Interviewer: The target is precorrin-2 C20-methyltransferase from Actinomycetes, an enzyme of vitamin B12 biosynthesis, though the chain shown may be only one domain of it. The binder is an 85-residue minibinder.

Target sequence: MNRRGTLFGVGLGPGDPELVTVKAARVIREADVVAYHSARHGRSIARGIAERYLRPGQIEEHLVYPVTTETTDHPGGYAGALEDFYAEATSRIAAHLDAGRDVALLAEGDPLFYSSYMHLHTRLTQRFNAVIVPGVTSVSAASAAIATPLVAGDEVLSVLPGTLGVAELTHRLADADAAVVMKLGRSYPAVREALSLAGRLDDAFYVERASTAGQRVLPAADVDQDSVPYFSLALLPGGRCRESRAGGVAVVGLGPGQADWMTPECRRELAAATDLVGYGRYLDRVPVREGQRRHPSDNTDEQARARLACALAEQGRAVAVVSSGDPGCSRWPPRCSRRPSNGRVCRSG
Starting binder sequence: MRIRFKADEETIEKVLKRLGLEDKVVQEDPLESAYEFEIEEGKLLDIIFDPNGVDININRGFKSEEEAEEFAEKLKEVIEEVEEE

The two are predicted to dock like this:
Amino acid sequence: MNRRGTLFGVGLGPGDPELVTVKAARVIREADVVAYHSARHGRSIARGIAERYLRPGQIEEHLVYPVTTETTDHPGGYAGALEDFYAEATSRIAAHLDAGRDVALLAEGDPLFYSSYMHLHTRLTQRFNAVIVPGVTSVSAASAAIATPLVAGDEVLSVLPGTLGVAELTHRLADADAAVVMKLGRSYPAVREALSLAGRLDDAFYVERASTAGQRVLPAADVDQDSVPYFSLALLPGGRCRESRAGGVAVVGLGPGQADWMTPECRRELAAATDLVGYGRYLDRVPVREGQRRHPSDNTDEQARARLACALAEQGRAVAVVSSGDPGCSRWPPRCSRRPSNGRVCRSG
Amino acid sequence: MRIRFKADEETIEKVLKRLGLEDKVVQEDPLESAYEFEIEEGKLLDIIFDPNGVDININRGFKSEEEAEEFAEKLKEVIEEVEEE
Repeated sequence: MNRRGTLFGVGLGPGDPELVTVKAARVIREADVVAYHSARHGRSIARGIAERYLRPGQIEEHLVYPVTTETTDHPGGYAGALEDFYAEATSRIAAHLDAGRDVALLAEGDPLFYSSYMHLHTRLTQRFNAVIVPGVTSVSAASAAIATPLVAGDEVLSVLPGTLGVAELTHRLADADAAVVMKLGRSYPAVREALSLAGRLDDAFYVERASTAGQRVLPAADVDQDSVPYFSLALLPGGRCRESRAGGVAVVGLGPGQADWMTPECRRELAAATDLVGYGRYLDRVPVREGQRRHPSDNTDEQARARLACALAEQGRAVAVVSSGDPGCSRWPPRCSRRPSNGRVCRSG
Repeated sequence: MRIRFKADEETIEKVLKRLGLEDKVVQEDPLESAYEFEIEEGKLLDIIFDPNGVDININRGFKSEEEAEEFAEKLKEVIEEVEEE
């Protein structure tokens, strides 16, 4: 009785062949069959990354995706053409596995993270054993490119497609600790607008073609939105990851009512702060965030609160001084050498 | 520079072949029908297909906006030639 081969879903990383894992390199070289996809007329990018790891005489299965124009005659449209492609690709790979051949199916990045491999995985694992070899994601490569941690402690990292639209992106970005927005290109104007509306644009980085010779890193605010390639990311590091940035003091008025009265600007300042300073009862109205420190005090000593806020800012902390005044916020100068002498805080409005 | 054409994908494939770009793909996302071409060393072009047309983004690597506009006009001319065949 012939034993069946094993399917290996093999992550190749973000583009740099040196970011292929040792296990991926071994599995690729040892496989009987190397399978990879491409557009109709292009070379496979995956094969290009893997080329140095191939063994002479391996069987190569080149899986060519259908183009949208071929779908005009298909009863099911493009979705139907894709289903036929996956059925055929599954059949070709299954034939090798049934014959006892091990198959390395190549995936750019990681096989289970926004990868076409997933569609073949779900079909083939109904009948065959599969082993996943993880790969370095574009998120990891982009974080390395900016040399900045994305998320720390109990902070939550949100990974968002740029295609969600301005309203949905704004909502998610305003509430996120940290975020990565993928699939930019023509969506970048909407992503940029959402970052601006959420008050996070000045904290975001842009990375294109991470790990390659074509890599670029810019502040998101400096990007020419008319020339953004599809293969790029916007990164928003969490508040704890931004502690090494220049410190400062924002003054945030909560308003007389519930949190629903809080302006977008105020919400952004509270989310960005590493330290909150204020009367304890006012701080109680602000939701707790992981990694954010609270410095409550009595309602009677505004000068002590101002001195503490300036001291924290001089240590590089992003400080929010919270009051019950009219909704609004303002920032003190980058250096706190001129503290308010009367404890009066500026309300913007 | 981002440009939208109403040309269908088959037309664009013929245009790419005529321009000698059909094997110049350097990054791709076939599920989103998004492709990046390196047309000359350092000159990048993104092509994204949808059922109603094609978006073309002329990326960095062009020396000036004028050079990019010249390439865009060349694309338009070749598209029209292919459509008339």

What does the site on the target look like?

Designer: It is rich in positive charge and aromatic rings. The target offers R40, R43, K183, R186, R209 and R216, with Y65, Y230 and F231 among them, and histidines at H37, H41 and H119. Acids are fewer, notably E108 and E208. The starting binder answers with acids of its own: its E13 pairs with the target's R40, its E36 with R209, and its D50 and D55 with R186. One caution: the structures are computed, and no laboratory affinity measurement backs any of the binding outcomes, which are predictions too.

Interviewer: Trial 1 makes two mutations on neighboring strands, E28Y and R60E. What happens?

Designer: The pair is predicted to bind worse, so the starting design remains the working design. Before the change, the binder's E28 lies against the target's S38 and I45 and hydrogen-bonds to the backbone of A39, while R60 forms a salt bridge with E208. Afterwards the model can't place either new side chain reliably. A likely factor is charge, since E60 would face the target's E208 with the same sign.

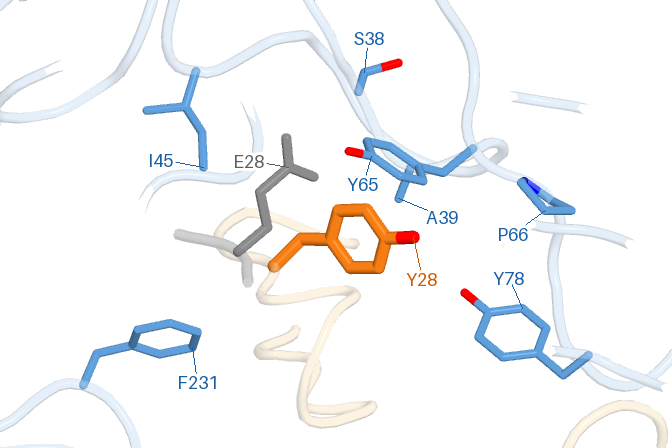
E28Y near the target's S38, A39, I45 and F231, with the old side chain in gray, the new one in orange and the target's residues in blue. These views use one predicted model apiece and draw its polar contacts as dashes; some don't hold up in repeat predictions, and the text doesn't count them.

Interviewer: Trial 2 is Q27N with N59F, again on two strands. And the result?

Designer: Computed binding goes up by a large margin, and both mutations are carried forward. N27 keeps the contact Q27 had with the target's F231. At position 59, asparagine touches only P229, whereas phenylalanine reaches both S227 and P229. Two contacts vanish elsewhere, including the salt bridge from the binder's E32 to K183. The larger nonpolar surface of F59 may be what pays for them, though the trial doesn't separate the two mutations.

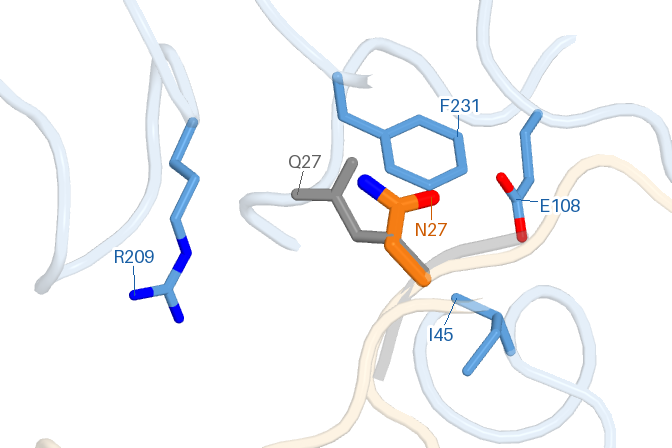
Q27N beside the target's F231, with I45, E108 and R209 nearby.

Interviewer: Trial 3 takes E13D in the first helix and E22S in a loop. How does it fare?

Designer: Predicted binding is essentially unchanged, so neither mutation is kept. The binder's E13 holds a salt bridge with the target's R40 and lies against H41; the shorter D13 only grazes both. Position 22 touches H41 and G42 lightly before and after. Perhaps D13 gets by because it keeps a negative charge near R40.

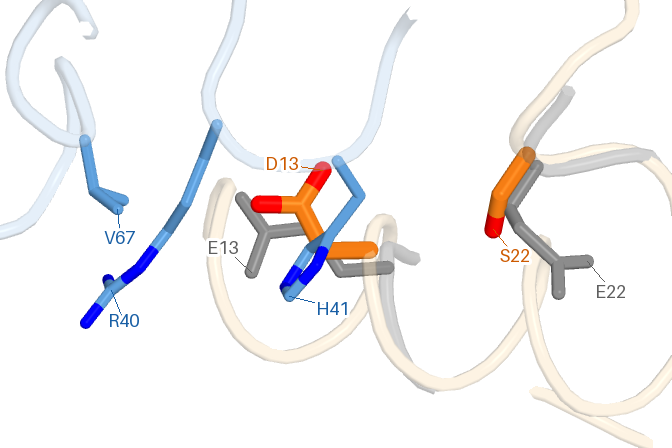
E13D and E22S near the target's R40, H41 and V67.

Interviewer: Trial 4 combines V25I in a loop, E28D on a strand and E65R in the second helix.

Designer: This trio is predicted to bind more tightly, and all three mutations join the working design. V25 meets only the target's G42, while I25 also reaches R43 and I45 and its backbone hydrogen-bonds to R43. D28 gives up E28's contacts with S38, I45 and the backbone of A39 for a hydrogen bond to H37. It still sits near E108, an unfavorable like charge. Position 65 has no steady target contact either way. The added nonpolar contact of I25 is a plausible contributor, but nothing here isolates it.

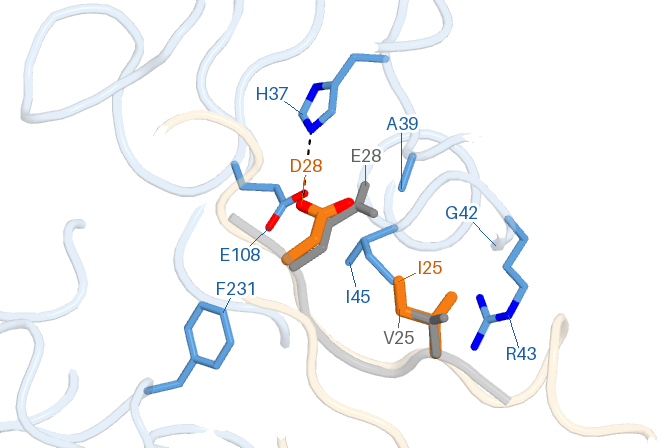
V25I and E28D among the target's H37, A39, G42, R43, I45 and E108.

Interviewer: Trial 5 returns to the first helix with E13K and adds P30G in a loop. Does that work?

Designer: It is predicted to bind far worse, and the working design stands. E13 lies against the target's R40 and H41, and P30 against H37 and Y65. Neither replacement gets a dependable placement in the model. Lysine would bring a positive charge towards the positive R40, which probably hurts, while glycine has no side chain to replace proline's contacts.

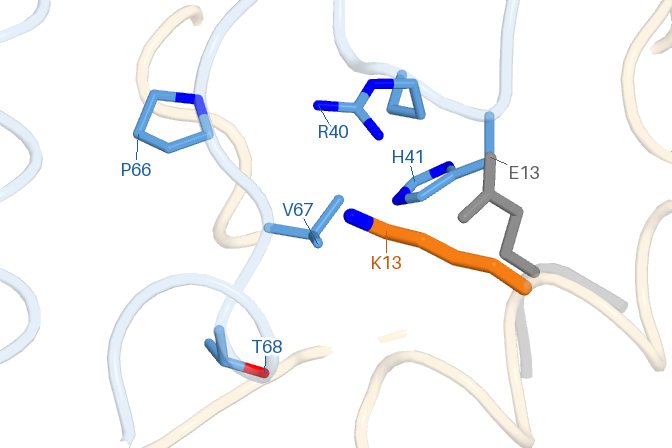
E13K laid onto the earlier design's pose, near the target's R40, H41, P66, V67 and T68.

Interviewer: Trial 6 pairs D8V, in a loop, with I48S, on a strand.

Designer: Computed binding goes down, so both are dropped. The binder's D8 rests on the target's T69; V8 shifts to E70, a charged neighbor that offers a valine little. I48 sits against the ring of Y230, but S48 merely brushes R186. Losing that nonpolar contact with Y230 is a reasonable suspect.

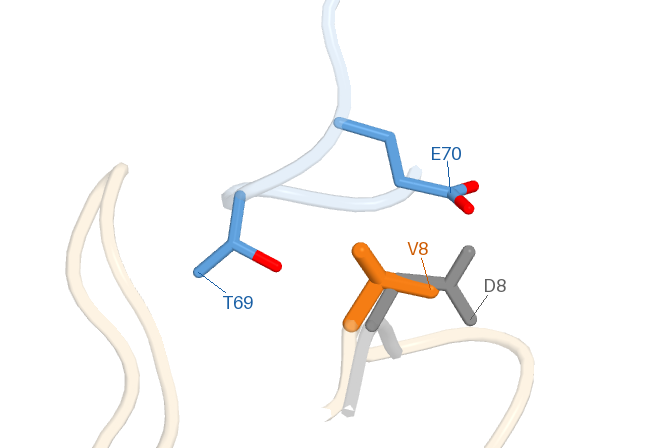
D8V near the target's T69 and E70.

Interviewer: Trial 7 tries D8W, with E36V on a strand. What do the predictions say?

Designer: The drop in predicted binding is large, and the working design doesn't change. W8 hardly meets T69, despite its size. V36 stays against the target's F231 but can't keep E36's salt bridge with R209. The binder's E38 also loses its salt bridge with R209, and D46 its contact with P229. An uncharged side chain at 36 leaves R209 less well answered, which may explain part of the fall.

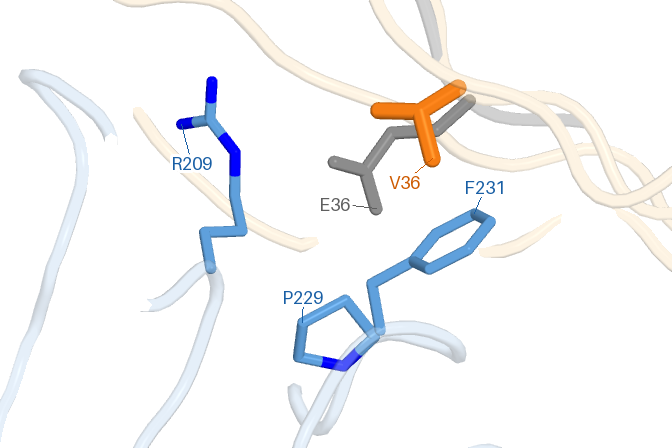
E36V near the target's R209, P229 and F231.

Interviewer: Trial 8 is E13S in the helix plus L44D on a strand.

Designer: Together they are predicted to diminish binding, so neither is adopted. S13 has only faint contact with the target's R40 and H41. D44 does gain a salt bridge with R209, where L44 had simply lain against it. Elsewhere, L31 loses its contact with H119. The new salt bridge evidently doesn't compensate, and the missing negative charge near R40 could be one reason.

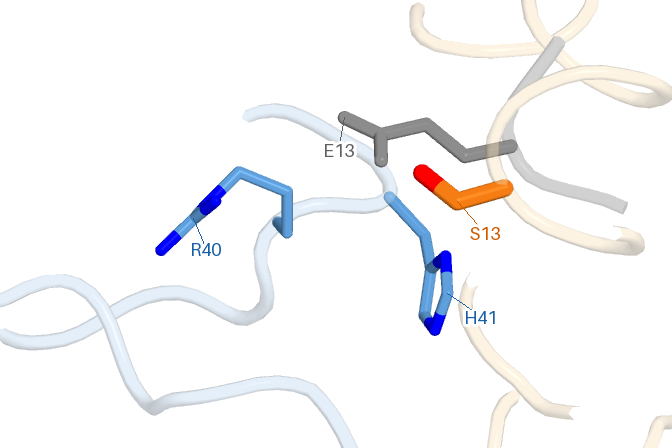
E13S near the target's R40 and H41.

Interviewer: Trial 9 changes a loop residue, L31E, and a strand residue, F37Y. Which way does it go?

Designer: Predicted binding is improved, and both mutations are carried forward. L31 touches the target's S116 and H119; E31 hydrogen-bonds to Y86 and H119 and still lies against H119. F37 scarcely meets H41, while Y37 hydrogen-bonds to both its side chain and its backbone. There are costs, including the salt bridge between the binder's E36 and R209. Polar groups now meet polar partners at both positions, which probably helps, though the credit can't be divided.

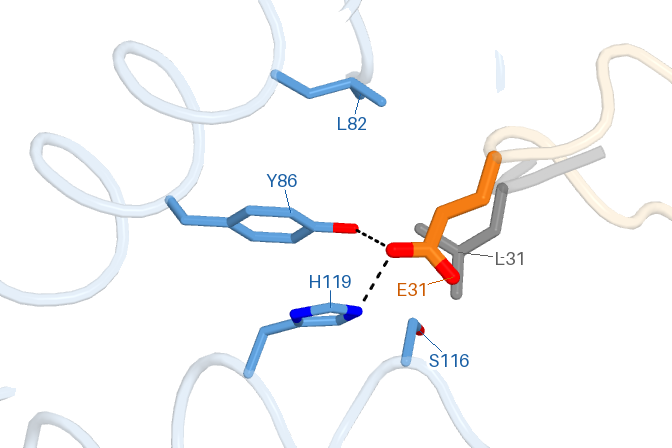
L31E near the target's L82, Y86, S116 and H119.

Interviewer: Trial 10 follows with E31M, and A34D on a strand.

Designer: This one is predicted to bind much more weakly, and the working design is retained. M31 loses the hydrogen bonds to Y86 and H119 and has little contact left with either. A34 lies against the target's Y230 and F231; D34 leaves them for a salt bridge with R186. The whole pose shifts too, so the fall can't be pinned on one contact. Methionine's inability to replace E31's hydrogen bonds is one likely part of it.

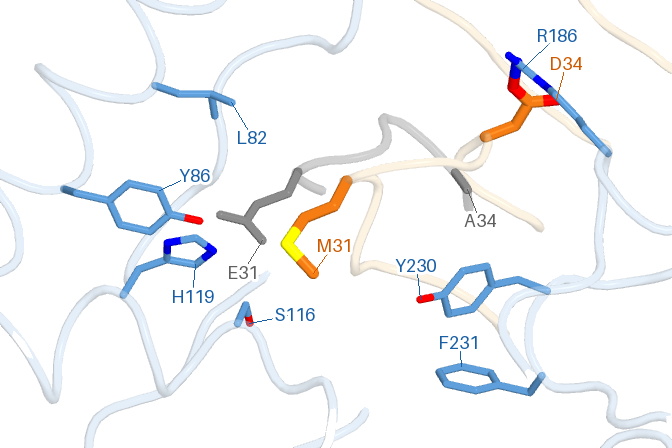
E31M and A34D near the target's Y86, H119, R186, Y230 and F231.

Interviewer: Trial 11 alters two adjacent strand residues, Y35E and E36S.

Designer: Computed binding falls steeply, and both are rejected. Y35 lies against the target's A39 and H41. E35 keeps A39 and gains a salt bridge with R40, but loses H41. S36 stays on F231, as E36 did. The binder's E9 also loses its contacts with H41. Giving up an aromatic side chain beside H41 may outweigh the new salt bridge.

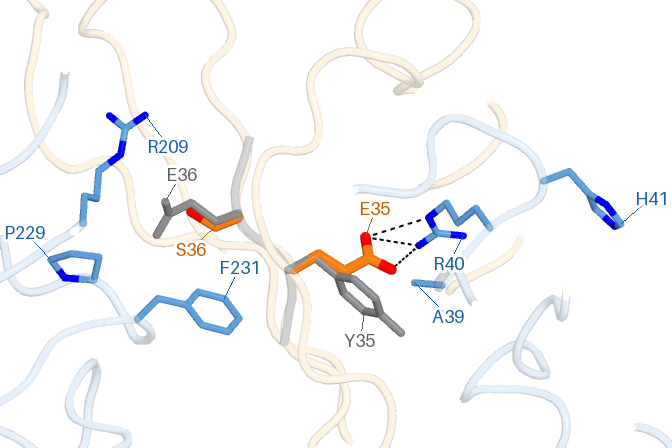
Y35E and E36S near the target's A39, R40, H41, R209 and F231.

Interviewer: Trial 12 swaps L45M and I58L, both on strands. Do they matter?

Designer: They are predicted to boost binding, and both enter the working design. Neither position has a steady target contact before or after, so the contacts don't explain the gain.

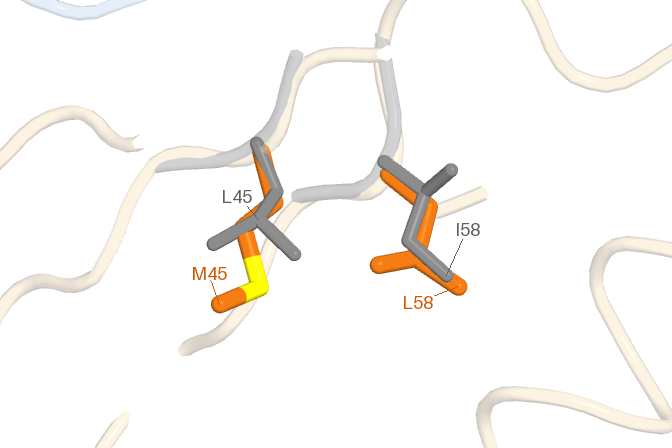
L45M and I58L, with no target residue close enough to be drawn.

Interviewer: Trial 13 makes D28E and E38G, on neighboring strands.

Designer: The double mutant is predicted to bind worse, so D28 and E38 stay. E28 trades D28's hydrogen bond to the target's H37 for one to the backbone of A39, keeping its contact with I45 and its uneasy closeness to E108. G38 loses the salt bridge with R209. That lost charge pairing is a plausible cause, but position 28 changes as well.

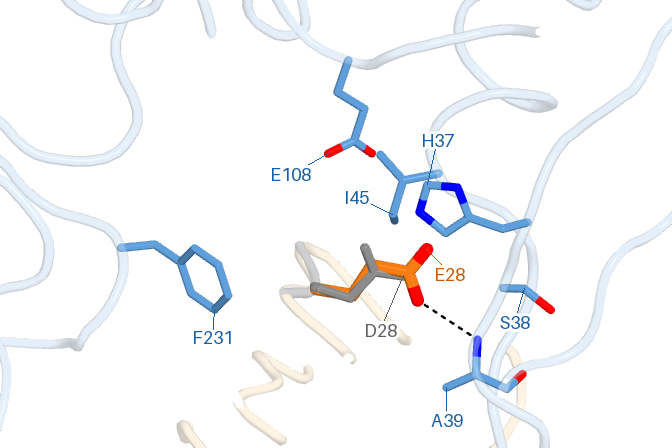
D28E near the target's H37, S38, A39, I45, E108 and F231.

Interviewer: Trial 14 has D28E again, now with F49M on a strand.

Designer: Again, predicted binding is reduced, and the working design holds. E28 makes the same exchange of H37 for the backbone of A39. F49 has slight contact with the target's H41 and T68, and M49 keeps only the H41 part. The longer acid may fit less well here, but the contacts alone don't settle it.

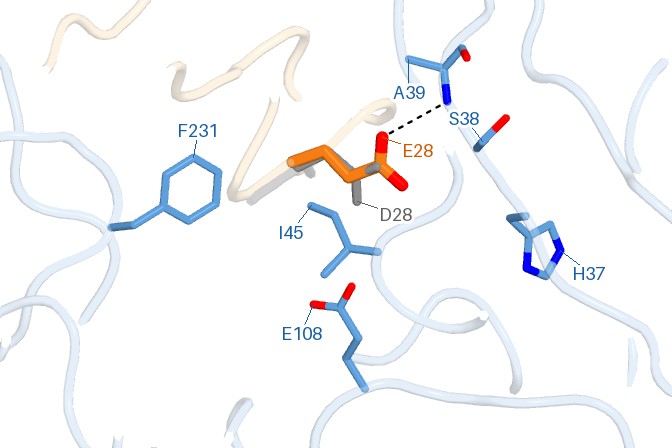
D28E near the target's H37, S38, A39, I45, E108 and F231, from the trial with F49M.

Interviewer: Trial 15 puts acids at two earlier positions, N27D and F59E.

Designer: It is predicted to bind more weakly, and neither acid is kept. D27 still meets F231 but brings a negative charge near the target's E108. E59 loses F59's contact with P229 and only skims D226 and S227. Both changes place an acid near a target acid, so repulsion is a fair inference.

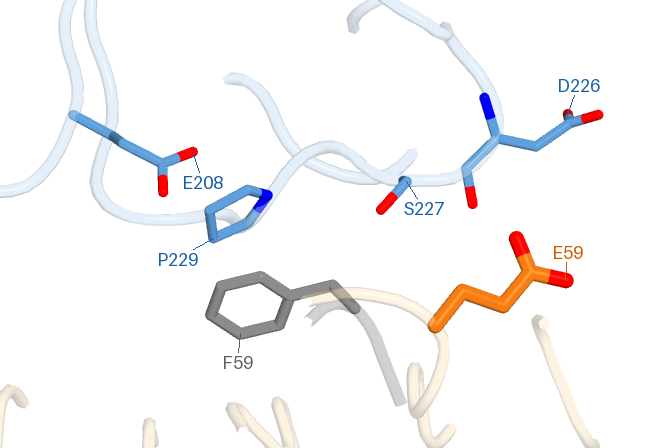
F59E near the target's E208, D226, S227 and P229.

Interviewer: Trial 16 changes three strand residues: D46R, N57F and F59N.

Designer: The trio is predicted to bind far worse, leaving the working design as it was. D46 hydrogen-bonds to the backbone of the target's Y230; R46 loses that and just grazes its surroundings, R186 included. F57 loses N57's hydrogen bond to the backbone of V228. N59 hydrogen-bonds to the backbone of D226 but gives up P229. Those lost hydrogen bonds probably contribute, in shares the trial can't assign.

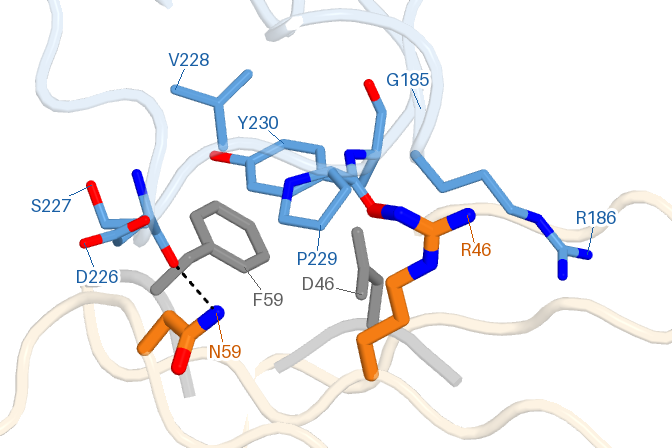
D46R and F59N near the target's R186, D226, S227, P229 and Y230.

Interviewer: Trial 17 tries D46N with I48Y. What is the prediction?

Designer: Computed binding goes down, so neither is taken up. Locally, little looks wrong: N46 keeps the hydrogen bond to the backbone of Y230 and adds contact with P229, and Y48 touches both R186 and Y230. Elsewhere, the binder's R2 loses contact with R186 and A34 with F231. The local contacts don't explain the decline.

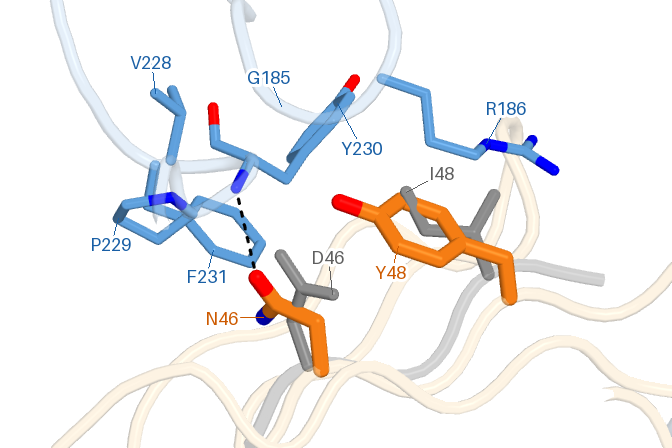
D46N and I48Y near the target's R186, V228, P229, Y230 and F231.

Interviewer: So which design finishes best?

Designer: The working design from trial 12. It carries V25I, Q27N, E28D, L31E, F37Y, L45M, I58L, N59F and E65R, and is predicted to bind far better than the start.

Final binder sequence: MRIRFKADEETIEKVLKRLGLEDKIVNDDPEESAYEYEIEEGKLMDIIFDPNGVDINLFRGFKSREEAEEFAEKLKEVIEEVEEE

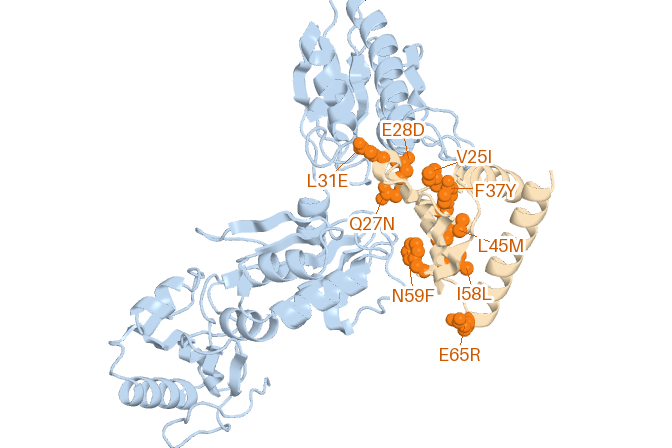
The whole final complex, with the target in pale blue, the binder in pale orange and the side chains that differ from the start as orange spheres.

Interviewer: What does this target want from a binder?

Designer: The predictions favor acids facing its arginines. On the binder, E13 answers R40, E36 and E38 answer R209, and D55 answers R186. At 13, aspartate is tolerated, while serine and lysine appear only in losing pairs. R60 suits the acidic E208.

Nonpolar or aromatic side chains are favored at 25, 48 and 59, where I25 meets G42, R43 and I45, I48 meets Y230, and F59 meets S227 and P229. Y35 belongs beside H41, and small A34 beside Y230 and F231. Polar groups suit 31, 37, 46 and 57: E31 bonds to H119, Y37 to H41, D46 to the backbone of Y230 and N57 to that of V228. At 28, aspartate fares better than glutamate in every pairing tried.

What to avoid is a lysine near R40, extra acids near E108 or D226, and trading an established contact for a new salt bridge: L44D, A34D and Y35E each gain one, yet all sit in losing combinations. Since every trial combines mutations, these are leanings, not proofs for single residues. The gain with L45M and I58L is also a reminder that positions away from the interface can matter for reasons the contacts don't show.